# Shaping a helical minibinder for phosducin-like protein 3

The starting design is an 85-residue minibinder that lays two of its helices against phosducin-like protein 3 from Dictyostelium discoideum.

Target sequence: MSENNTNNGLDEDFDDDDELAKIREQRMKQLKEESKLKQSFLSTHGELKEIDEQDFLKEVTGTDNVVVHFYHSDFQRCKILDKSLEILAKTHLGTKFLKVNAEKAQFFTGKLGIRILPTLVFFSNGIAVDRCVGFEEFGGIDSFKIEQLAIRISKAGVLDFKHTTGLKIISKQDVKNNKFKEDD

Starting binder: MPSFLYEEEDSRFARGILLIMRLMWEEFEKGNPEERKKVIREIKEFKEENKDELYKYVDDPEEIESVIKKMDDLYKILEKLKNNN

Backbone model:
């Protein structure tokens, strides 16, 4: 009689405890690898880095998520964009932010068909996957919000949400709620 | 249209090289005779500039050899098509 008093409900949940232990071990490994990756980013990311043309290819292919600002030194809109990109570089550590002077980088500027400045080109895994030309997507105004830029970069698939620092500019929910549209 | 330009490579650096090569092909296709000559000079220089970089940034020797061959083959194709103008 007492031998049949098996704790069928809770004892069956103890087999699930072995699965939970496996999940916890996998999570611990994952957190350790993520911390290691974040420390690597601290040495290579975190600023809006100016590059020369000879470094372009190695810089845009050196990591998974890259934003490149093609600029002209005399254009006020390029200076405006730089201010927002500097903030996003500091707060989204897993995305590499670069800028290149289009007049000094004529080969890549020409090959990528860049005719309007500023232009952002987005590289994912060594592939140019998208671009943002001028300010037209922001309503053509100089006073666009940094959140609009962050949403635009997220739409291209290259904005890091895993290794953020400080206050979040946007969340994944902000992107899903179509907050990247200016008039909503 | 050279199909080898659209074959996948594993490393990001090799993919970046193939991207530029595809854009060179597109420019050549659409180009006038002077633009075509420019592209031929560009692929020759591009190959020379990136050969050593391949050994730096690509770990797999077979991938390095594959990318070098693709650059050589594109150059040969463009030289052949230039003479057929």
């Amino acid at each position: 009689m007492s031998e049949n008093n098996t704790n069928n409900g809770l004892d069956e949940d103890f087999d699930d405890d072995d699965e939970l232990a496996k999940i916890r071990e996998q999570r611990m490994k994952q957190l350790k690898e993520e911390s290691k990756l974040k420390q690597s980013f601290l040495s290579t990311h975190g600023e809006l880095k100016e590059i020369d043309e000879q470094d372009f290819l190695k810089e845009v292919t050196g990591t998974d998520n890259v934003v490149v600002h093609f600029y002209h030194s005399d254009f006020q809109r390029c200076k405006i964009l730089d201010k927002s990109l500097e903030i996003l570089a500091k707060t989204h550590l897993g995305t590499k932010f670069l800028k290149v002077n289009a007049e000094k980088a004529q080969f890549f500027t020409g090959k990528l068909g860049i005719r309007i400045l500023p232009t952002l080109v987005f590289f994912s895994n060594g592939i140019a996957v998208d671009r943002c030309v001028g300010f037209e997507e922001f309503g053509g105004i100089d006073s666009f919000k940094i959140e609009q830029l962050a949403i635009r970069i997220s739409k291209a698939g290259v904005l890091d949400f895993k290794h953020t620092t400080g206050l979040k500019i946007i969340s994944k929910q902000d992107v899903k709620n179509n907050k990247f549209k200016e008039d909503d | 249209m050279p199909s080898f330009l659209y074959e996948e490579e594993d490393s990001r650096f090799a993919r970046g090289i193939l991207l530029i090569m595809r854009l060179m092909w597109e420019e050549f296709e659409k180009g006038n005779p002077e633009e075509r000559k420019k592209v031929i000079r560009e692929i020759k220089e591009f190959k020379e500039e990136n050969k050593d970089e391949l050994y730096k940034y690509v770990d797999d020797p077979e991938e390095i050899e594959s990318v070098i061959k693709k650059m050589d083959d594109l150059y040969k194709i463009l030289e052949k098509l230039k003479n057929n103008n």

The binder's first helix runs from the target's polar loops around D64 and N125 to a hydrophobic patch around F107, F108 and L112. The second helix lies alongside, touching target L57, K58 and F107, and each helix offers a glutamate to target K111.

Each mutant is built from the best design so far, the baseline, and compared with it. All structures and binding effects here are computed predictions, not measurements.

## Along the first helix

The first mutant is R12H+L23D+Y57Q. Binder R12 forms a salt bridge with target D64 and hydrogen bonds to the backbone of T61 and G62. Binder L23 rests on target K111 and L112, and binder Y57 on target K58. The mutant ranks far worse, with no reliable placement on the target. Histidine probably lacks arginine's reach and charge, while aspartate brings a charge to a greasy contact.

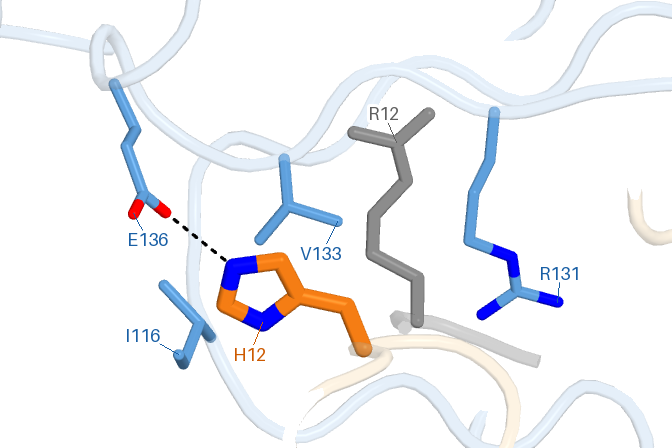
R12H in an overlay with target I116, R131, V133 and E136, the old side chain gray, the new one orange and the target's residues blue. Here and below, any dashes link polar atoms that lie close in one sampled model; the text follows the consensus of the predictions, so the two can differ.

In F13L+L19F+Y55K, the outgoing F13 lies against target L57, K58 and T61, L19 grazes target F123 and A128, and Y55 has no lasting contact. The modelled interaction gets much stronger, and this becomes the baseline. F19 now presses on target L112, I127 and A128, while L13 keeps only target L57. The new ring plausibly fills hydrophobic space that leucine left open, though no change is tested alone.

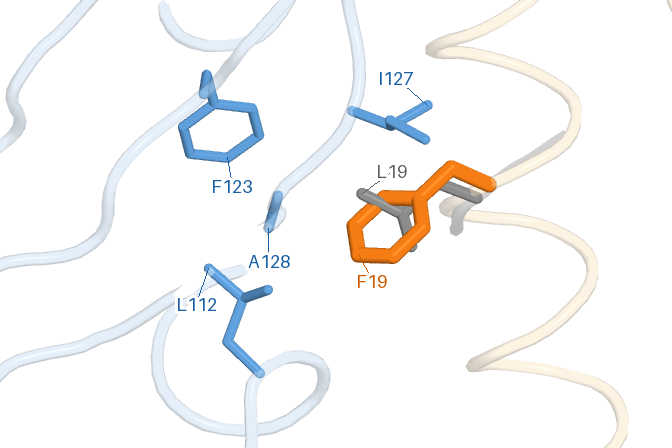
L19F with target L112, F123, I127 and A128.

R12Q+R22L+F46P replaces the loop-binding R12, an arginine that brushes target I127, and a phenylalanine resting on target L57. It is predicted to be strongly deleterious, and no dependable pose emerges. Glutamine cannot form the salt bridge, and proline probably distorts the second helix.

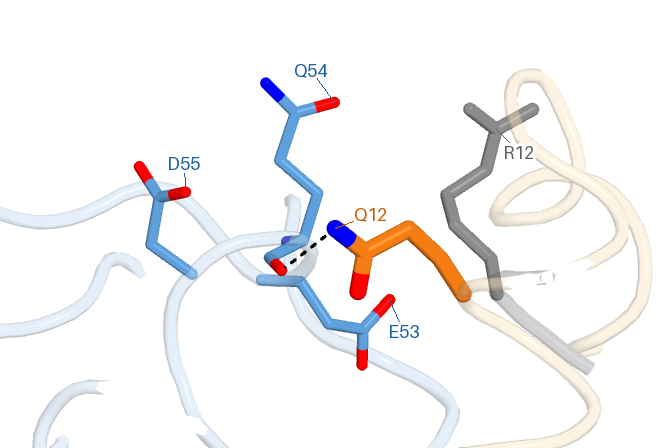
R12Q in an overlay with target E53, Q54 and D55.

R12Q+I20P+R22I alters the same arginines along with I20, which sits on target F107 and F108. This mutant also ranks far worse and cannot be placed with confidence. Losing R12 may be enough, but a proline within the main binding helix is another good suspect.

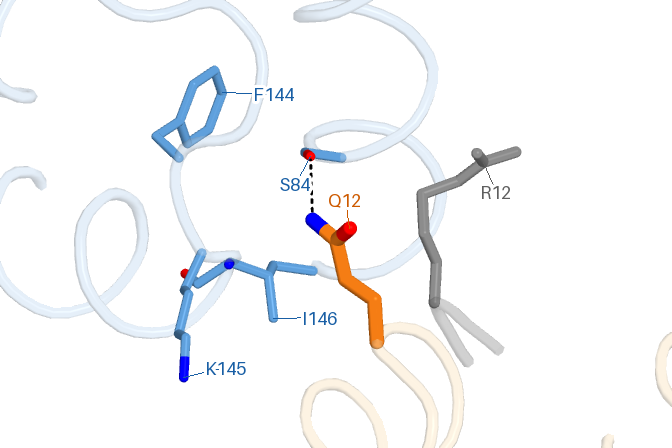
R12Q in an overlay with target S84, F144, K145 and I146.

## The hydrophobic patch and its rim

Of the positions in Y6N+I20F+L78F+N83G, only I20 steadily touches the target, at F107 and F108. The set is predicted to be slightly beneficial and is carried forward. F20 reaches target F56, L57, F108, K111, L112 and F123. An aromatic ring seems suited to this phenylalanine-rich patch, although the gain is small and the other changes may contribute.

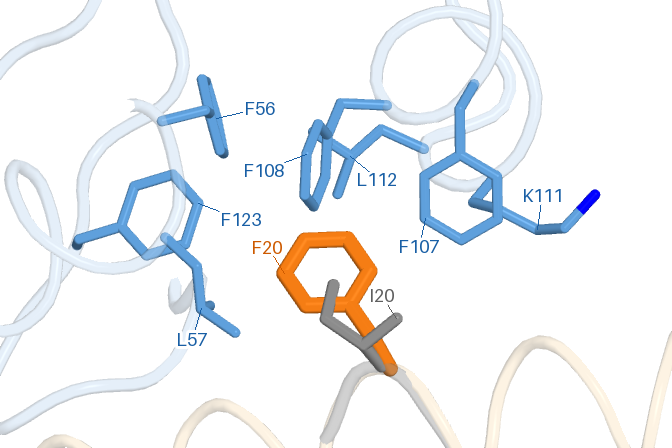
I20F with target F56, L57, F107, F108, K111, L112 and F123.

Next comes R15N+E42Y+Y57D. Binder R15 hydrogen bonds to the backbone of target N125, E42 touches target F107 and pairs with K111, and Y57 leans on target K58. The modelled interaction gets much weaker, leaving no convincing pose. Disturbing polar links on both sides of the patch may be too costly.

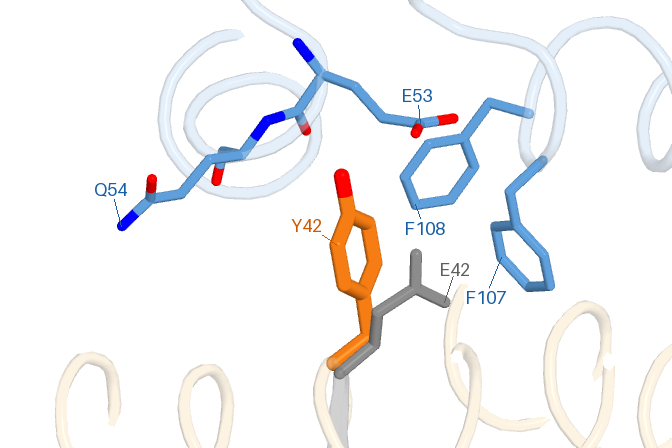
E42Y in an overlay with target E53, Q54, F107 and F108.

## The leading loop and the start of the first helix

E9P+D10K+G16A changes two loop residues without steady target contacts, plus G16, which skims target L57, T61, G126 and I127. The combination is predicted to be neutral, so the baseline stays. A16 skims the same residues, suggesting there is room for a methyl group. Nearby, binder R15 trades its hydrogen bond to target N125 for contact with I127.

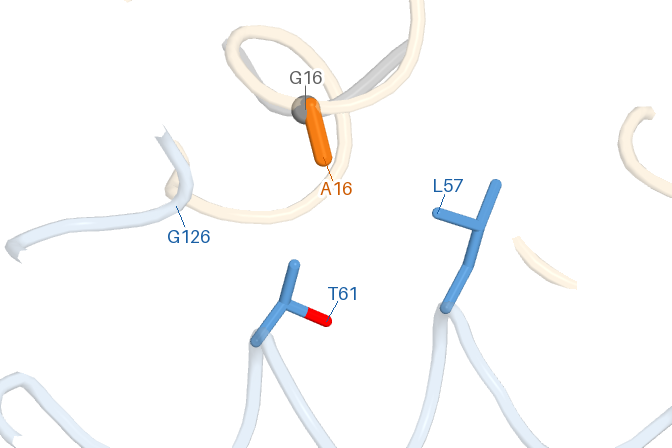
G16A with target L57, T61 and G126.

N6Q+D10P+L18M+K47A involves only residues with no regular partner on the target. It ranks worse. The replacements find no partners either, but binder L23 and Y57 lose their contacts with target K111 and K58, while binder L13 and F46 shift their packing. The effect may be indirect, and the contacts do not reveal which change causes it.

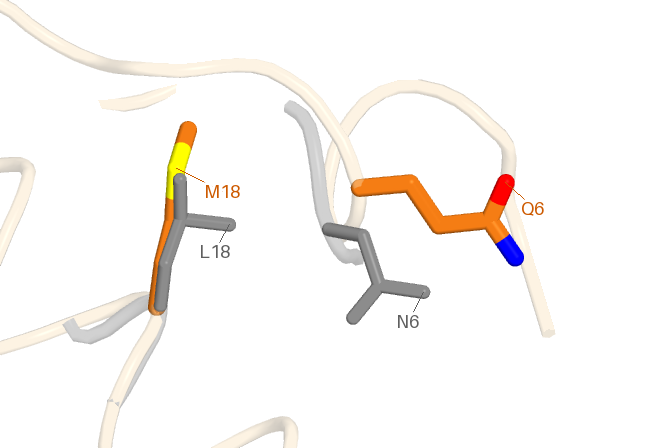
N6Q and L18M, with no target residue near enough to draw.

In L13Q+R15T+E42N, the old side chains meet the target at L57, at N125, and at F107 and K111, respectively. The prediction is strongly deleterious, with no trustworthy pose. A hydrophobic contact, a hydrogen bond and a salt bridge are probably compromised together.

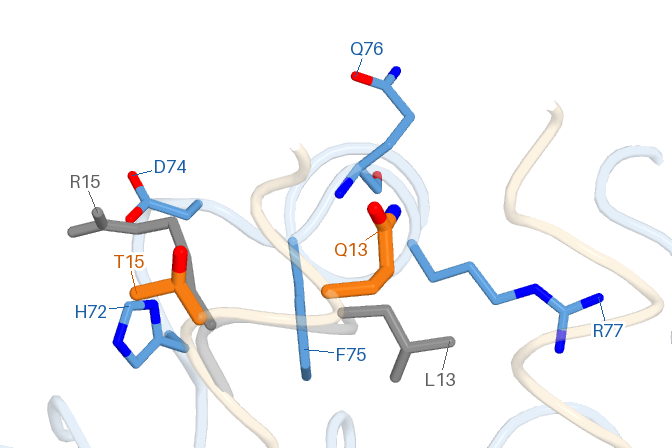
L13Q and R15T in an overlay with target H72, D74, F75, Q76 and R77.

## Along the second helix

K47A+E49F+D52E swaps three second-helix residues, none in steady contact with the target. The modelled interaction gets slightly stronger, making this the new baseline. F49 now lies against target Q54, while A47 and E52 stay clear. The ring may extend the edge of the interface a little.

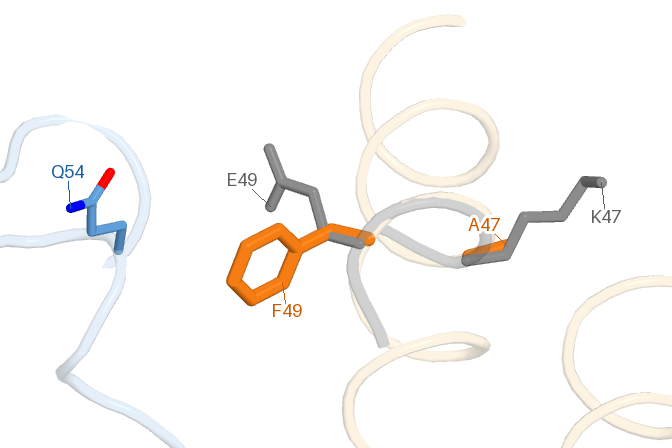
E49F and K47A with target Q54.

F20I+V39I+I43Y+Y57L changes the ring in the hydrophobic patch, two residues without steady contacts, and the tyrosine on target K58. It ranks about the same and is not kept. I20 falls back to target F107 and F108, and binder L57 still touches target K58. Unless the other changes compensate, aliphatic side chains seem adequate at both positions.

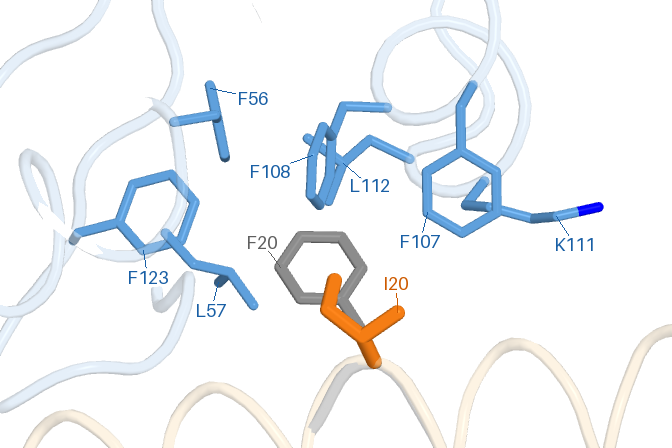
F20I with target F56, L57, F107, F108, K111, L112 and F123.

## Around the target's polar loops

R15T+G16Y+F19W+F20Y spans the middle of the first helix. Binder R15 bonds to target N125, and G16 now shares a backbone hydrogen bond with target G126. F19 covers target L112, I127 and A128, with F20 in the adjoining patch. The mutant ranks far worse. The binder adopts a different pose, with Y16 and Y20 against target H92 and W19 against target E147 and I170. Bulkier side chains, especially in place of glycine, probably no longer fit the original site.

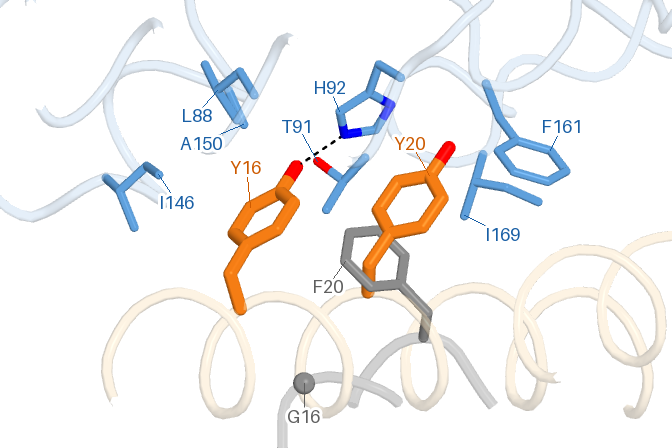
G16Y and F20Y in an overlay with target L88, T91, H92, I146 and I169.

R12T+R15Y+R22L replaces three arginines: R12 at target D64 and the neighboring backbone, R15 at target N125, and R22, now without a steady partner. The modelled interaction is far weaker, and its pose is uncertain. The loops likely favor long, positively charged hydrogen bond donors, which neither threonine nor tyrosine can mimic.

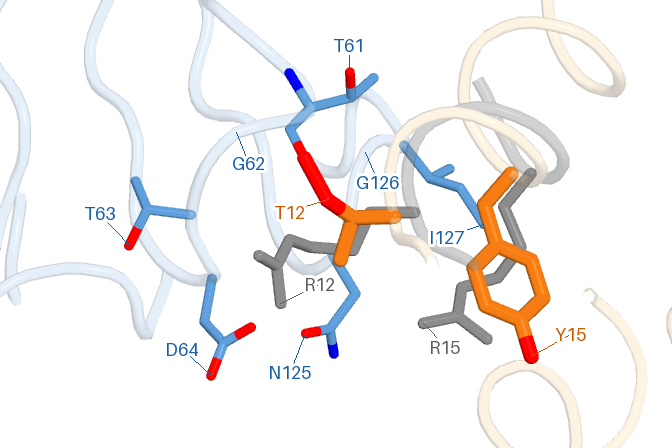
R12T and R15Y with target T61, G62, T63, D64, N125, G126 and I127.

R12K+L13F+A47K+E48K revisits the arginine at target D64 and the leucine that now only grazes target L57 and T61. A47 and E48 lie outside the interface. The result is predicted to be neutral, leaving the baseline in place. K12 keeps the salt bridge but loses the backbone hydrogen bonds, and F13 meets target L57 and K58. Positive charge may therefore matter more at position 12 than those bonds do.

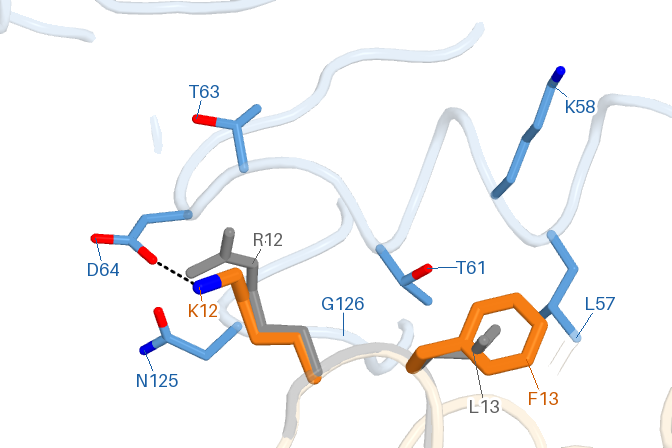
R12K and L13F with target L57, K58, T61, D64 and N125.

L13F+E48K+F49E repeats two of those changes and replaces the ring on target Q54. This one ranks slightly worse. F13 touches target L57, K58 and T61, but E49 has no steady contact, and the binder's hydrogen bonds to target T63 and G126 disappear. That fits a modest contribution from F49 without proving it.

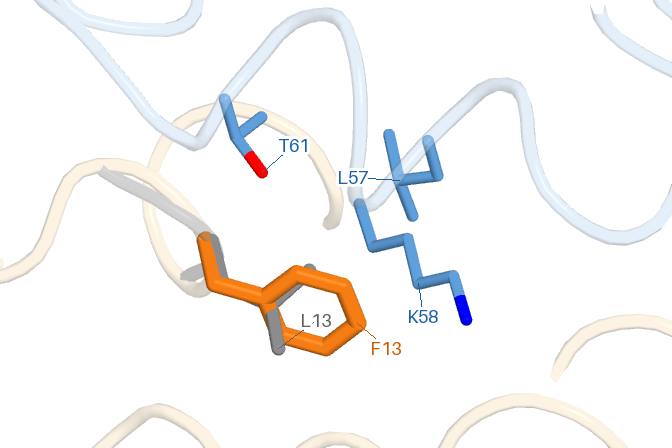
L13F with target L57, K58 and T61.

## From the loops across to target K111

In R15Q+G16N+E42W, the first two residues bond to the target backbone at N125 and G126, while E42 contacts target F107 and K111. The changes are predicted to be strongly deleterious, and the binder has no clear placement. Asparagine may crowd the close backbone approach, and tryptophan cannot supply glutamate's charge.

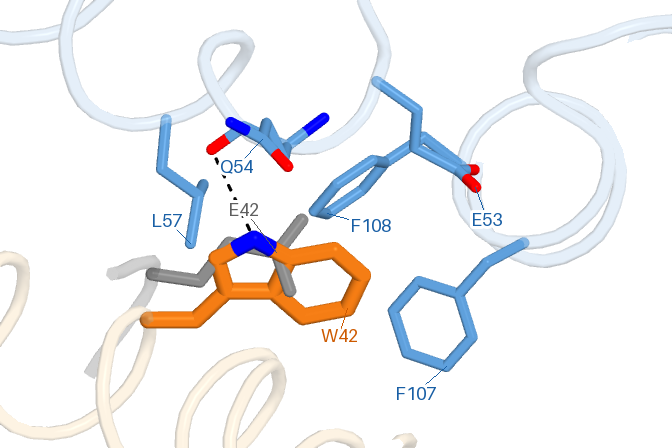
E42W in an overlay with target E53, Q54, L57, F107 and F108.

L13W+L23Y+M24W puts aromatic rings where L13 brushes target L57 and T61, L23 touches target K111, and M24 lies on target F107 and K111. The modelled interaction gets much weaker, without a credible pose. Together, these rings may be too bulky to let the helix lie flat.

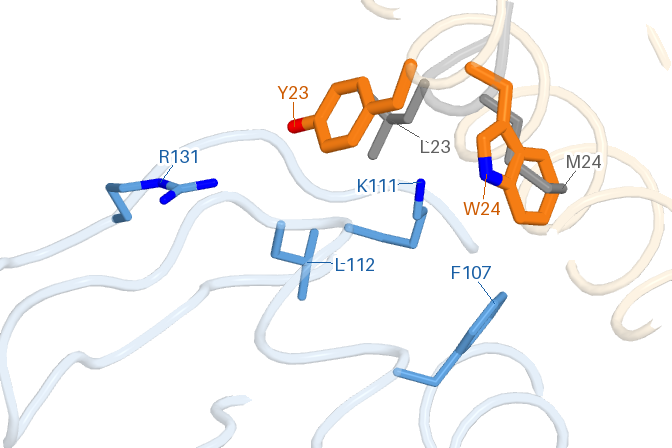
L23Y and M24W with target F107, K111, L112 and R131.

## The whole interface

The best design is the baseline established by K47A+E49F+D52E, which also carries F13L+L19F+Y55K and Y6N+I20F+L78F+N83G. It ranks far better than the start, and its interface is confidently predicted.

Final binder: MPSFLNEEEDSRLARGILFFMRLMWEEFEKGNPEERKKVIREIKEFAEFNKEELKKYVDDPEEIESVIKKMDDLYKIFEKLKGNN

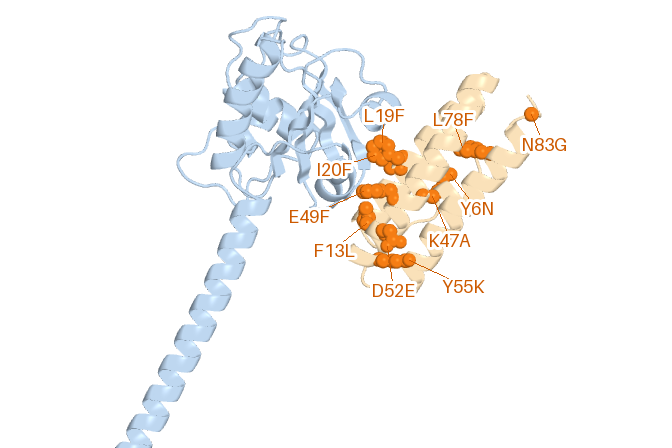
The final complex, with the target pale blue, the binder pale orange and side chains that differ from the start as orange spheres.

The predictions favor a hydrophobic center with polar anchors on either side. On the binder, phenylalanine at 19 accompanies the largest gain, and position 20 accepts phenylalanine or isoleucine. At the target's loops, they favor arginine or lysine at binder position 12, arginine at 15, and glycine or alanine at 16. Around target K111, the best design keeps medium-sized hydrophobic side chains at 23 and 24 and glutamates at 27 and 42. Binder F46, F49 and Y57 complete the rim.

Since every mutant combines several changes, these preferences remain inferences. The predictions argue against prolines within the binding helices, removing the charged anchors, and crowding positions 16, 23 and 24 with large rings.